Researcher: The target is the CSON005135 protein from Culicoides, or possibly one domain of it: MKFSLIFICFSLGLLKMNFGVSAEEDPNEEKIKMAEQFAESCYGKDGTTKADFDFMFREKHLPETRPQKCLGACMHEQFETIKDNKFNRETFVALLKGVANDEKKNPVIEEMGETCEKIVEEDRCELAHKLTLCFIEVAEKHGYDFQKLQNGEI

The starting design is a 68-residue minibinder: QEALDSEDADIAKKVLKRIFRRFLKRKNGDEDVELDEDDFDALLEIAAAFAFGNYQLAEVFGDDDDEQ

The two are predicted to dock like this:
């Protein structure tokens, strides 16, 4: 009997927006704060700081400095989408399909995996950056417009 | 409509359990905390959105419209 559990979890999920994460002005802020807890293990490596996290994830900029590219690599490594200094296509595709939860996007996600695994880069920080650019390029090929997002216009 | 087949869902679940266990060990010591289904789904969404180094990419793919 899963209806009662699903119903309860749904209600509690709405109330959980107030749990241990701070102020509730922006629903994305709670998600960003959770991601920040993962990013904390990256600080101090390769010069990465909280300011780099805020620049990339709160202010929504692509990385512009090496410490920022290295934060991207560190996050990829924590989620195993970069493993052994190489793009982990299998994990990436599975996670992104789960996020999108839209079968219309699955072929685009598969193409991201197939296209971007061809990237050859020995520097993990540059690999993470090139992967992001590659993912955007594939998405734009399929009609997704990232220019406004990249420029902070949304 | 199911966006994941059972193989992709199994991979994602295994990876997120491993990631979360490693995170808890780092923050609170060695914990064998069992994720429930709602916590798993929330972590999947957030982990993927920020793990790829581009919040805008995850926002476009995680949210399929311009309105909320």
């Amino acid at each position: 009997m899963k209806f009662s559990l699903i119903f309860i979890c749904f209600s509690l999920g709405l109330l959980k927006m107030n749990f241990g994460v701070s102020a509730e002005e922006d629903p994305n802020e709670e998600k960003i704060k959770m991601a920040e807890q993962f990013a904390e293990s990256c600080y101090g490596k390769d010069g990465t700081t909280k300011a780099d996290f805020d620049f990339m994830f709160r202010e929504k900029h692509l990385p512009e400095t090496r410490p920022q590219k290295c934060l991207g690599a560190c996050m990829h490594e924590q989620f195993e989408t970069i493993k052994d200094n190489k793009f982990n296509r299998e994990t990436f595709v599975a996670l992104l399909k789960g996020v999108a939860n839209d079968e219309k996007k699955n072929p685009v996600i598969e193409e991201m995996g197939e296209t971007c695994e061809k990237i050859v880069e020995e520097d993990r920080c540059e690999l993470a950056h090139k992967l992001t650019l590659c993912f955007i390029e594939v998405a734009e090929k399929h009609g997704y417009d990232f220019q406004k997002l990249q420029n902070g216009e949304i | 409509q199911e966006a994941l087949d059972s193989e992709d869902a199994d991979i994602a679940k295994k990876v997120l359990k491993r990631i979360f266990r490693r995170f808890l060990k780092r923050k609170n010591g060695d914990e064998d905390v069992e994720l429930d289904e709602d916590d798993f789904d929330a972590l999947l969404e957030i982990a993927a959105a920020f793990a790829f180094g581009n919040y805008q990419l995850a926002e476009v793919f995680g949210d399929d419209d311009d309105e909320q």

What is the site like?

Modeller: It is mostly helical, with hydrophobic target residues such as F38, F79, L95 and F146, and charged ones such as K60, E80 and K97. Three binder helices meet it. Every structure here, and every gain, loss or lack of change, is computed rather than measured.

Researcher: The first round puts F23Y and R26Q into binder helix 1. Would they likely compromise its hold on the target?

Modeller: Unlikely; the predicted hold stays about the same. Tyrosine keeps the ring against target Q37 and F38 and adds a hydrogen bond to Q37. The shorter glutamine loses arginine's hydrogen bond to target Q78 and only grazes S41. Gain and loss may cancel. The starting design remains the baseline, the best so far, on which each round builds.

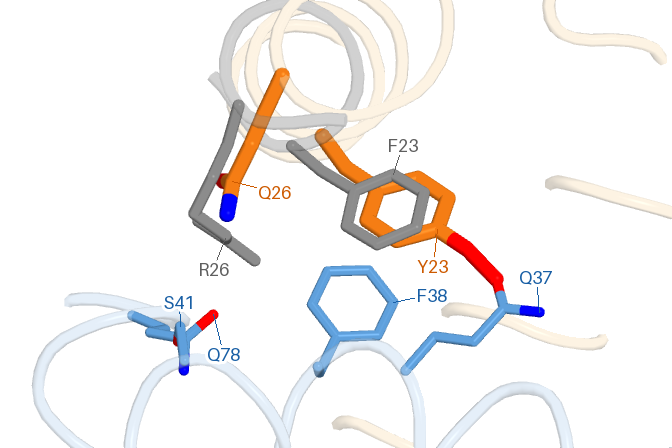
F23Y and R26Q near target Q37, F38, S41 and Q78, with old side chains gray, new ones orange and target residues blue. Throughout, dashed lines are the polar contacts of just the one model drawn; the text follows the consensus of the predictions, so the two can differ.

Researcher: Is complex formation favoured or disfavoured by D8E in helix 1, I46L in helix 2 and D63N in helix 3?

Modeller: Favoured, in the prediction, so all three enter the baseline. The longer E8 keeps the salt bridge to target K97 and now lies against that lysine. L46 stays on target M34 and exchanges A35 for F38, whose ring suits a branched hydrocarbon. N63 has no lasting contact. Elsewhere, a backbone hydrogen bond forms to target E103 and another to T132 goes. No single edit can take the credit.

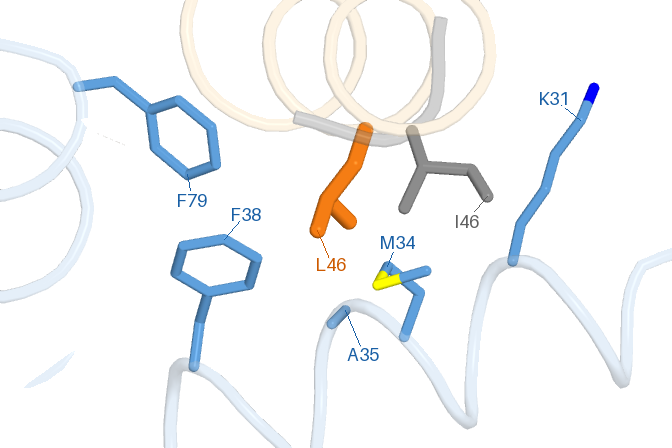
I46L with target K31, M34, A35, F38 and F79.

Researcher: Do L46A and F50W in helix 2, with D64Y in the tail, favour binding or disfavour it?

Modeller: Neither, by the computed outcome. A46 gives up target F38, while the large W50 extends beyond M75 and F79 to residues including F53, F57 and L71. Y64 leaves target Y144 for N28 and K31, and the binder shifts. The bigger ring may offset the smaller residue, but the baseline is unchanged.

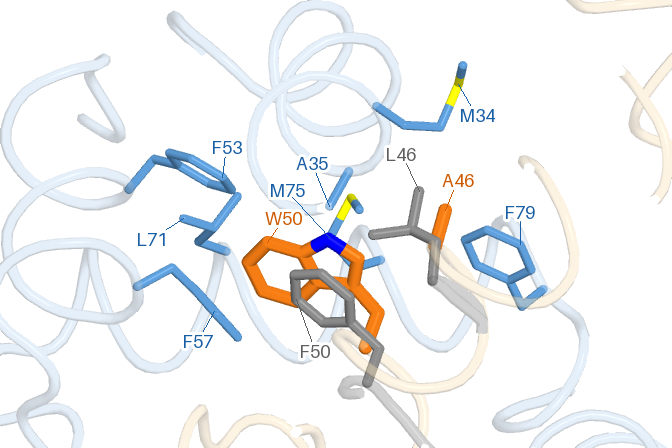
F50W and L46A among target M34, A35, F53, F57, L71, M75 and F79.

Researcher: Would G62V, in helix 3, likely compromise the hold?

Modeller: Unlikely; the predicted hold tightens greatly, and V62 is carried forward. Glycine only brushes target K105. Valine supplies a hydrophobic side chain against target V99, and its backbone hydrogen-bonds to K105. The binder also repositions, bringing its A42 onto target M34 and its L43 onto F79. The benefit probably combines local packing with this wider reseating.

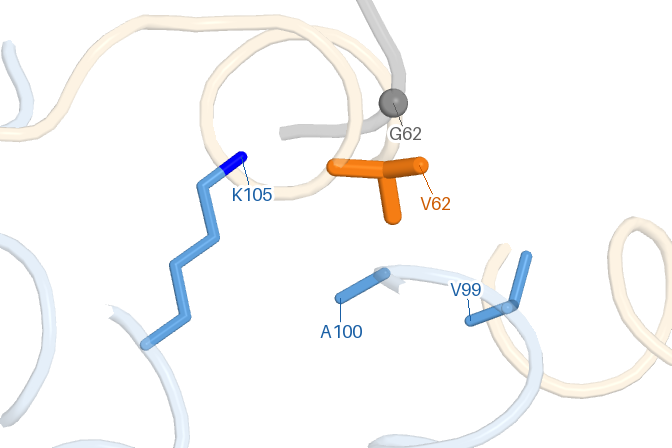
G62V beside target V99, A100 and K105.

Researcher: Is complex formation favoured by Q56D and L57I, both in helix 3?

Modeller: It is predicted to be about unaffected, so neither is kept. Glutamine rests on target K60; aspartate adds a salt bridge to it and a hydrogen bond to N28, but approaches the like-charged target D26. Isoleucine retains leucine's hydrophobic partners, target L62, F146 and L149, and adds I136.

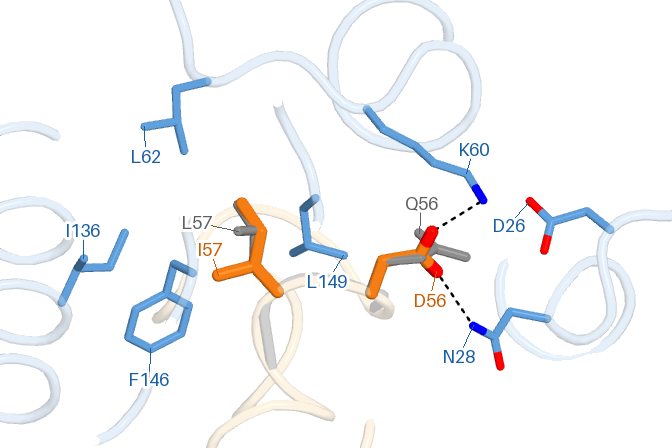
Q56D and L57I with target D26, N28, K60, L62, I136, F146 and L149.

Researcher: Do I11V in helix 1 and E67P in the tail favour binding or disfavour it?

Modeller: Neither, the prediction suggests. Valine, a carbon shorter, keeps target A94 but loses E90. Where glutamate has no stable partner, proline settles on target G143 and Y144, and the backbone of binder Q68 hydrogen-bonds to that of G143. These changes may balance, and the baseline stands.

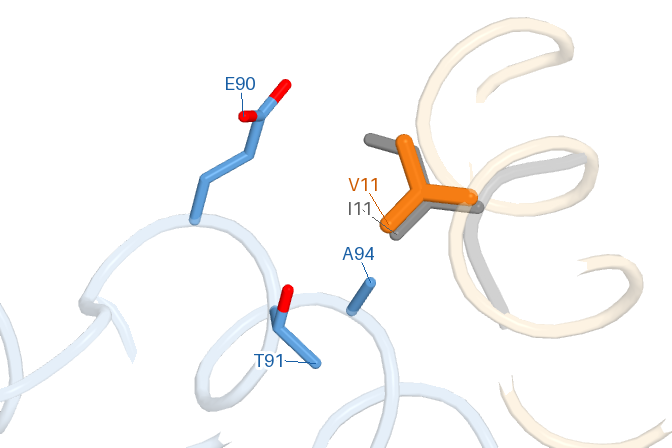
I11V near target E90, T91 and A94.

Researcher: Would N54S, in the loop between helices 2 and 3, likely compromise the hold?

Modeller: Yes, it is predicted to weaken severely, so N54 stays. Asparagine lies against target K60, whereas the smaller serine only skims T132 and F146. Helix 2 contacts change too: binder L44 loses target L95, and L46 loses M75 and F79, although others appear. The damage may come from that rearrangement more than from the local loss.

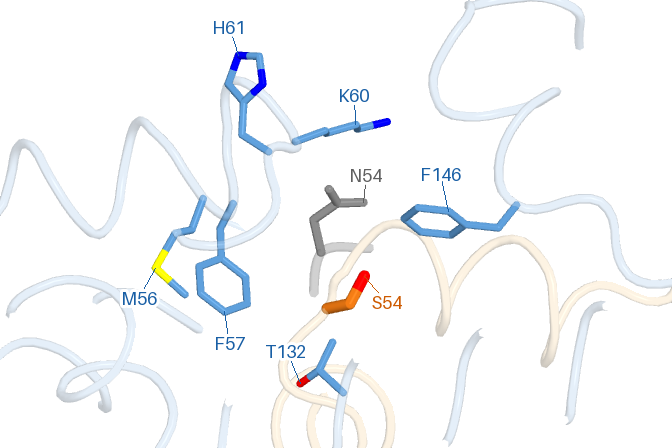
N54S with target M56, F57, K60, H61, T132 and F146.

Researcher: Is complex formation favoured or disfavoured by L44V in helix 2, V60L in helix 3 and Q68E at the tail's end?

Modeller: Strongly disfavoured in the model, and all are dropped. Leucine at 44 covers target L95, G98 and V99; the shorter valine holds none of them. The larger L60 keeps target Y144 and gains a backbone hydrogen bond to K105, but loses F146 and L149. Position 68 is free either way. The binder shifts, and its L43 leaves target F38 and F79. Lost hydrophobic packing is the likely cause, though the edits cannot be separated.

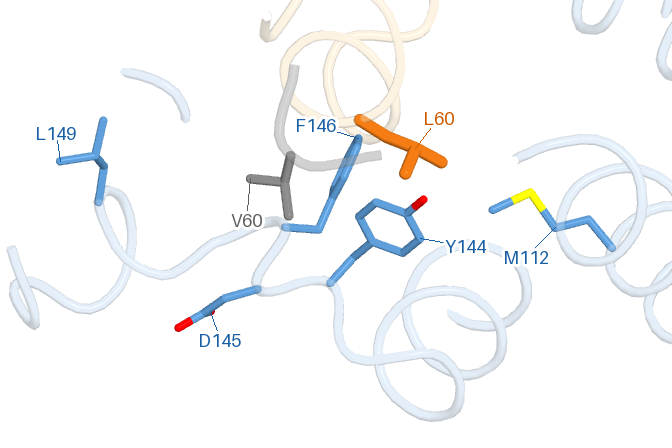
V60L with target M112, Y144, D145, F146 and L149.

Researcher: Does L57A, in helix 3, favour binding or disfavour it?

Modeller: It heavily disfavours predicted binding, so leucine stays. Leucine spans target L62, F146 and L149, while alanine touches I136 and F146. A lone methyl probably underfills this hydrophobic patch, which would fit the earlier tolerance of isoleucine.

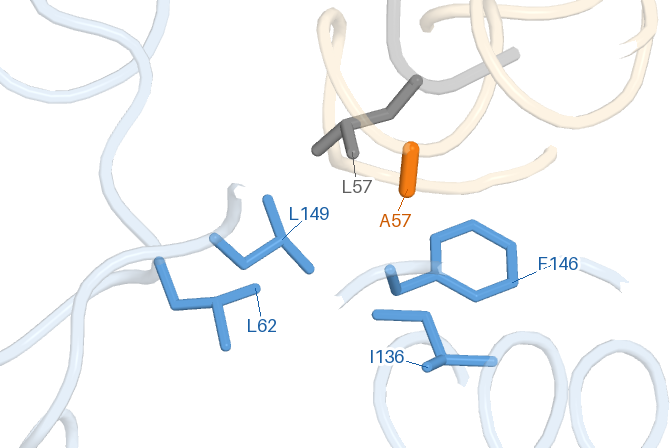
L57A among target L62, I136, F146 and L149.

Researcher: Would A42F and L43R in helix 2, with D66E in the tail, likely compromise the hold?

Modeller: Yes, the computed hold is far weaker, and none is kept. A42 sits on target M34, and L43 on F38 and F79; neither replacement finds a stable contact. Position 66 has none before or after. The binder moves, and its E45 loses a salt bridge to target K31. Plausibly the ring is too bulky, or arginine's charge unsuited to the hydrophobic surface, or both.

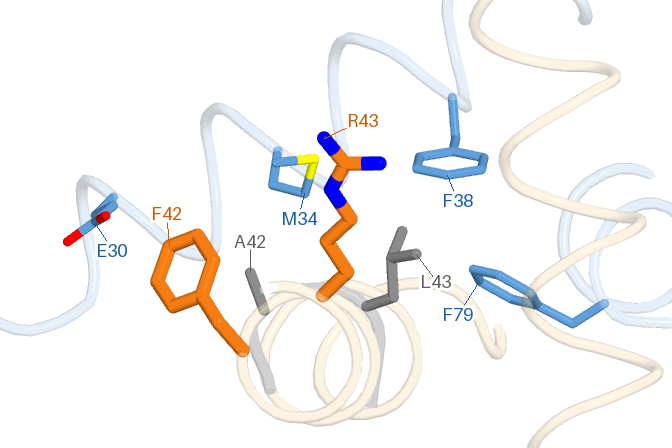
L43R and A42F near target E30, M34, F38 and F79.

Researcher: Is complex formation favoured by Q56D alone?

Modeller: Predicted formation is essentially unaffected, and the baseline keeps glutamine. Aspartate again gains the salt bridge to target K60 and the hydrogen bond to N28. Repulsion from target D26, or the cost of stripping water from charged groups, may consume the benefit.

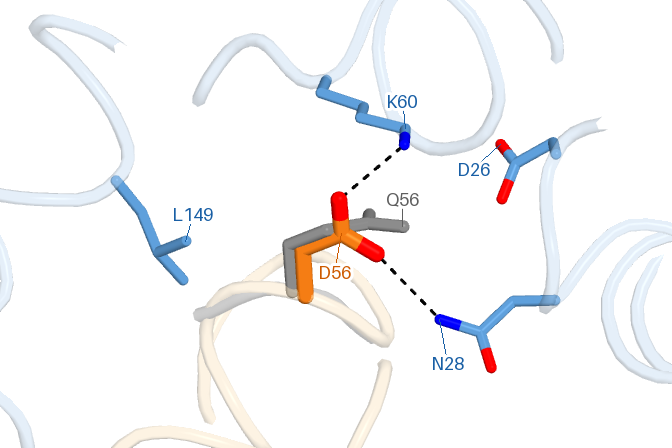
Q56D with target D26, N28, K60 and L149.

Researcher: Does pairing N54S with Q56D favour binding or disfavour it?

Modeller: Neither, as modelled, despite the large loss with N54S alone. Here serine stays against target K60, as asparagine does, and D56 bonds to K60 and N28. Aspartate may help keep the loop seated, so serine's cost seems to depend on its neighbours. The baseline carries on.

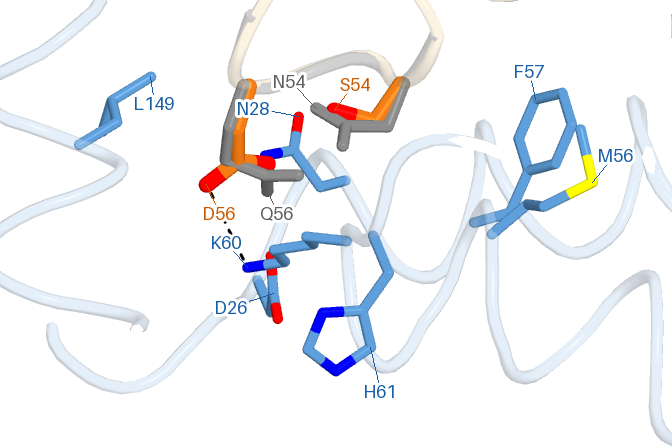
Q56D and N54S with target D26, N28, M56, F57, K60, H61 and L149.

Researcher: Would N54S with Y55V and L57I, both in helix 3, likely compromise the hold?

Modeller: Unlikely; the expected hold is much the same, and the baseline stays. S54 leaves target K60 and just grazes F57. V55 keeps target N28, K31 and I32, but loses tyrosine's reach to A35 and F57 and its hydrogen bond to the K31 backbone. I57 touches target I136 and F146, just as alanine does, so its bulk may matter more than its particular partners. The contacts do not explain why these losses are tolerated.

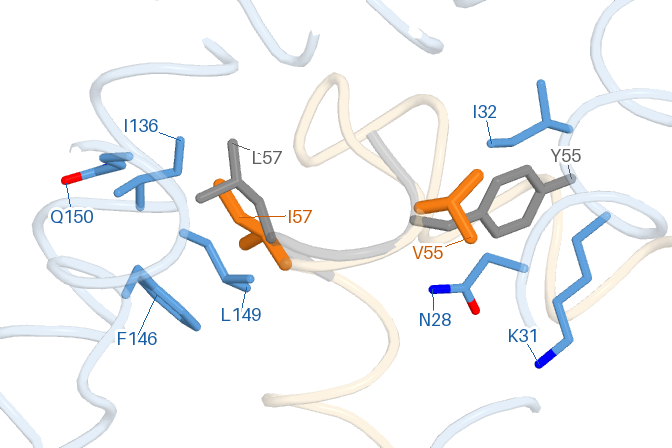
Y55V and L57I with target N28, K31, I32, I136, F146, L149 and Q150.

Researcher: Is complex formation favoured or disfavoured by Q68N, at the tail's end?

Modeller: Neither, in the prediction, and it is not adopted. Glutamine has no settled partner and asparagine only brushes target H142, so shortening this amide probably changes little.

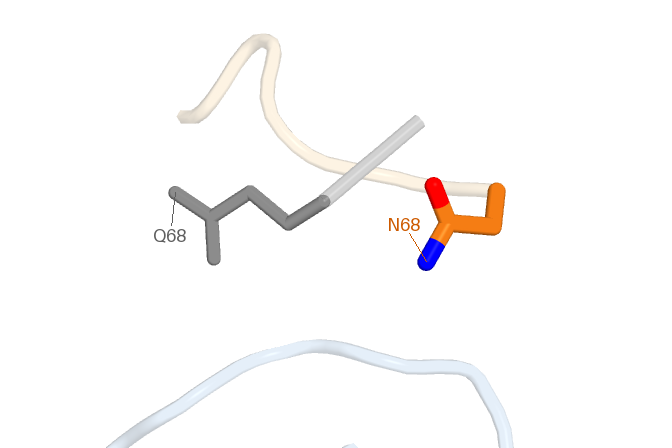
Q68N, with the old binder laid onto the new pose and no target residue close enough to draw.

Researcher: Do L16K in helix 1, L43I in helix 2 and D64G in the tail favour binding or disfavour it?

Modeller: They disfavour predicted binding and are discarded. L16 lies on target F79 and L95, while the charged lysine scarcely reaches L95. I43 keeps target F79 but loses F38. G64 trades packing on target Y144 for a backbone hydrogen bond to K105. Thinner hydrophobic cover is a plausible cause, with no edit isolated.

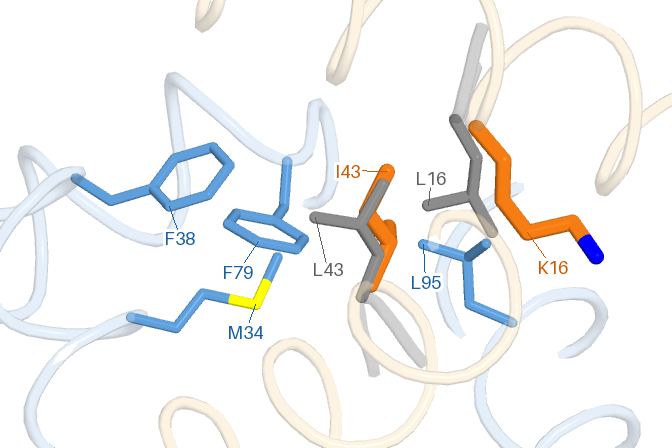
L43I and L16K with target M34, F38, F79 and L95.

Researcher: Would I19V in helix 1, with E67P in the tail, likely compromise the hold?

Modeller: Unlikely; the modelled hold tightens, and both join the baseline. Valine keeps target F38 and F79 while giving up the polar Q78. Proline again gives the tail contacts with target G143 and Y144, along with the backbone hydrogen bond from binder Q68. Since E67P with I11V makes no difference, either I19V helps here or I11V masks a gain there.

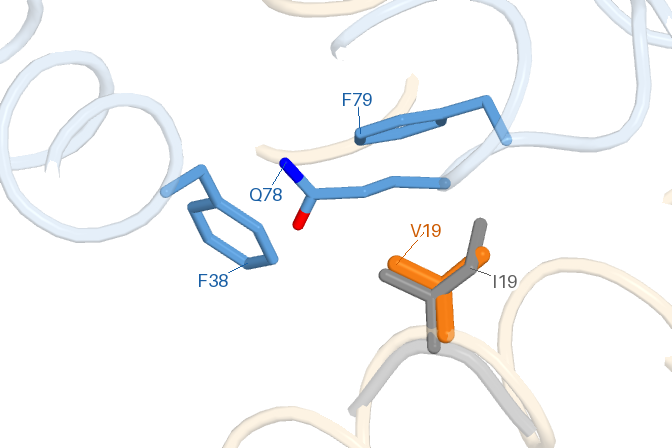
I19V with target F38, Q78 and F79.

Researcher: Is complex formation favoured or disfavoured by Q56E, in helix 3?

Modeller: Neither, as computed, so glutamine remains. It already hydrogen-bonds to target K60 in this baseline. Glutamate makes a salt bridge there and a hydrogen bond to N28, but nears target D26, apparently the same trade as with aspartate.

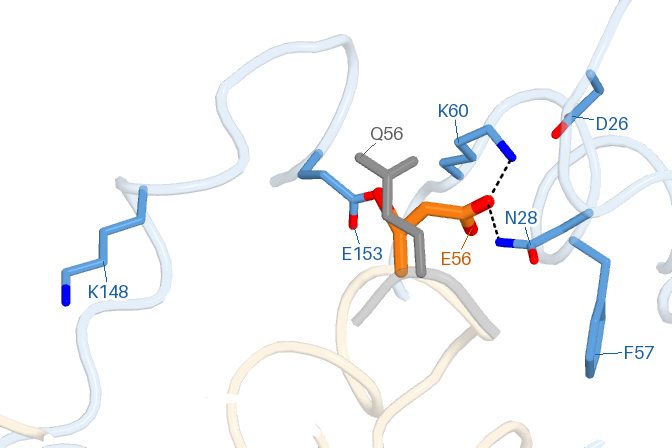
Q56E with target D26, N28, F57, K60, K148 and E153.

Researcher: Which design comes out best overall?

Modeller: The one carrying D8E, I19V, I46L, G62V, D63N and E67P, predicted to bind far better than the start, with a confidently modelled interface: QEALDSEEADIAKKVLKRVFRRFLKRKNGDEDVELDEDDFDALLELAAAFAFGNYQLAEVFVNDDDPQ

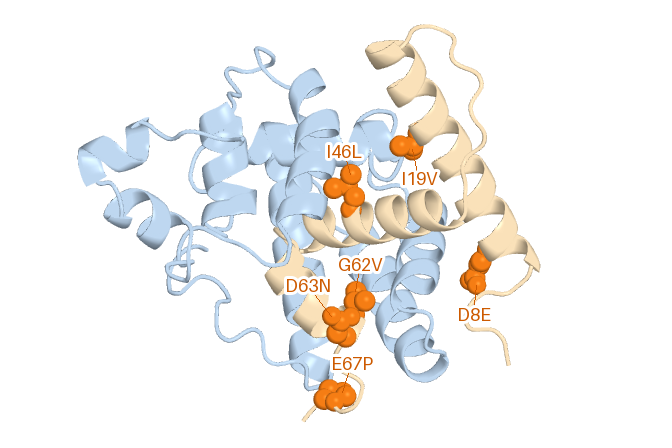
The whole final complex, target pale blue and binder pale orange, with side chains that differ from the start as orange spheres.

Researcher: What does this target want from a binder?

Modeller: The predictions favour well-fitted hydrophobic side chains. The firmest evidence, from single edits, supports valine over glycine at binder 62, against target V99, and a leucine-sized residue at 57, near target L62 and F146. Combined edits suggest leucines at 16, 43 and 44 for target F38, F79, L95 and V99, a small residue at 42 and valine at 60. The best model also seats binder V19, L46 and F50 around target F79, aromatic F52 and F61 against L96 and M112, and P67 on Y144. Binder E8, R18, R22 and E45 supply complementary charges to target K97, E80 and K31.

Asparagine is the safer choice at binder 54, where serine is tolerated only alongside other edits. An acid at 56 brings no predicted gain, despite its salt bridge. Above all, the predictions favour avoiding charges at 16 and 43, bulk at 42, and shortened side chains at 44 and 57.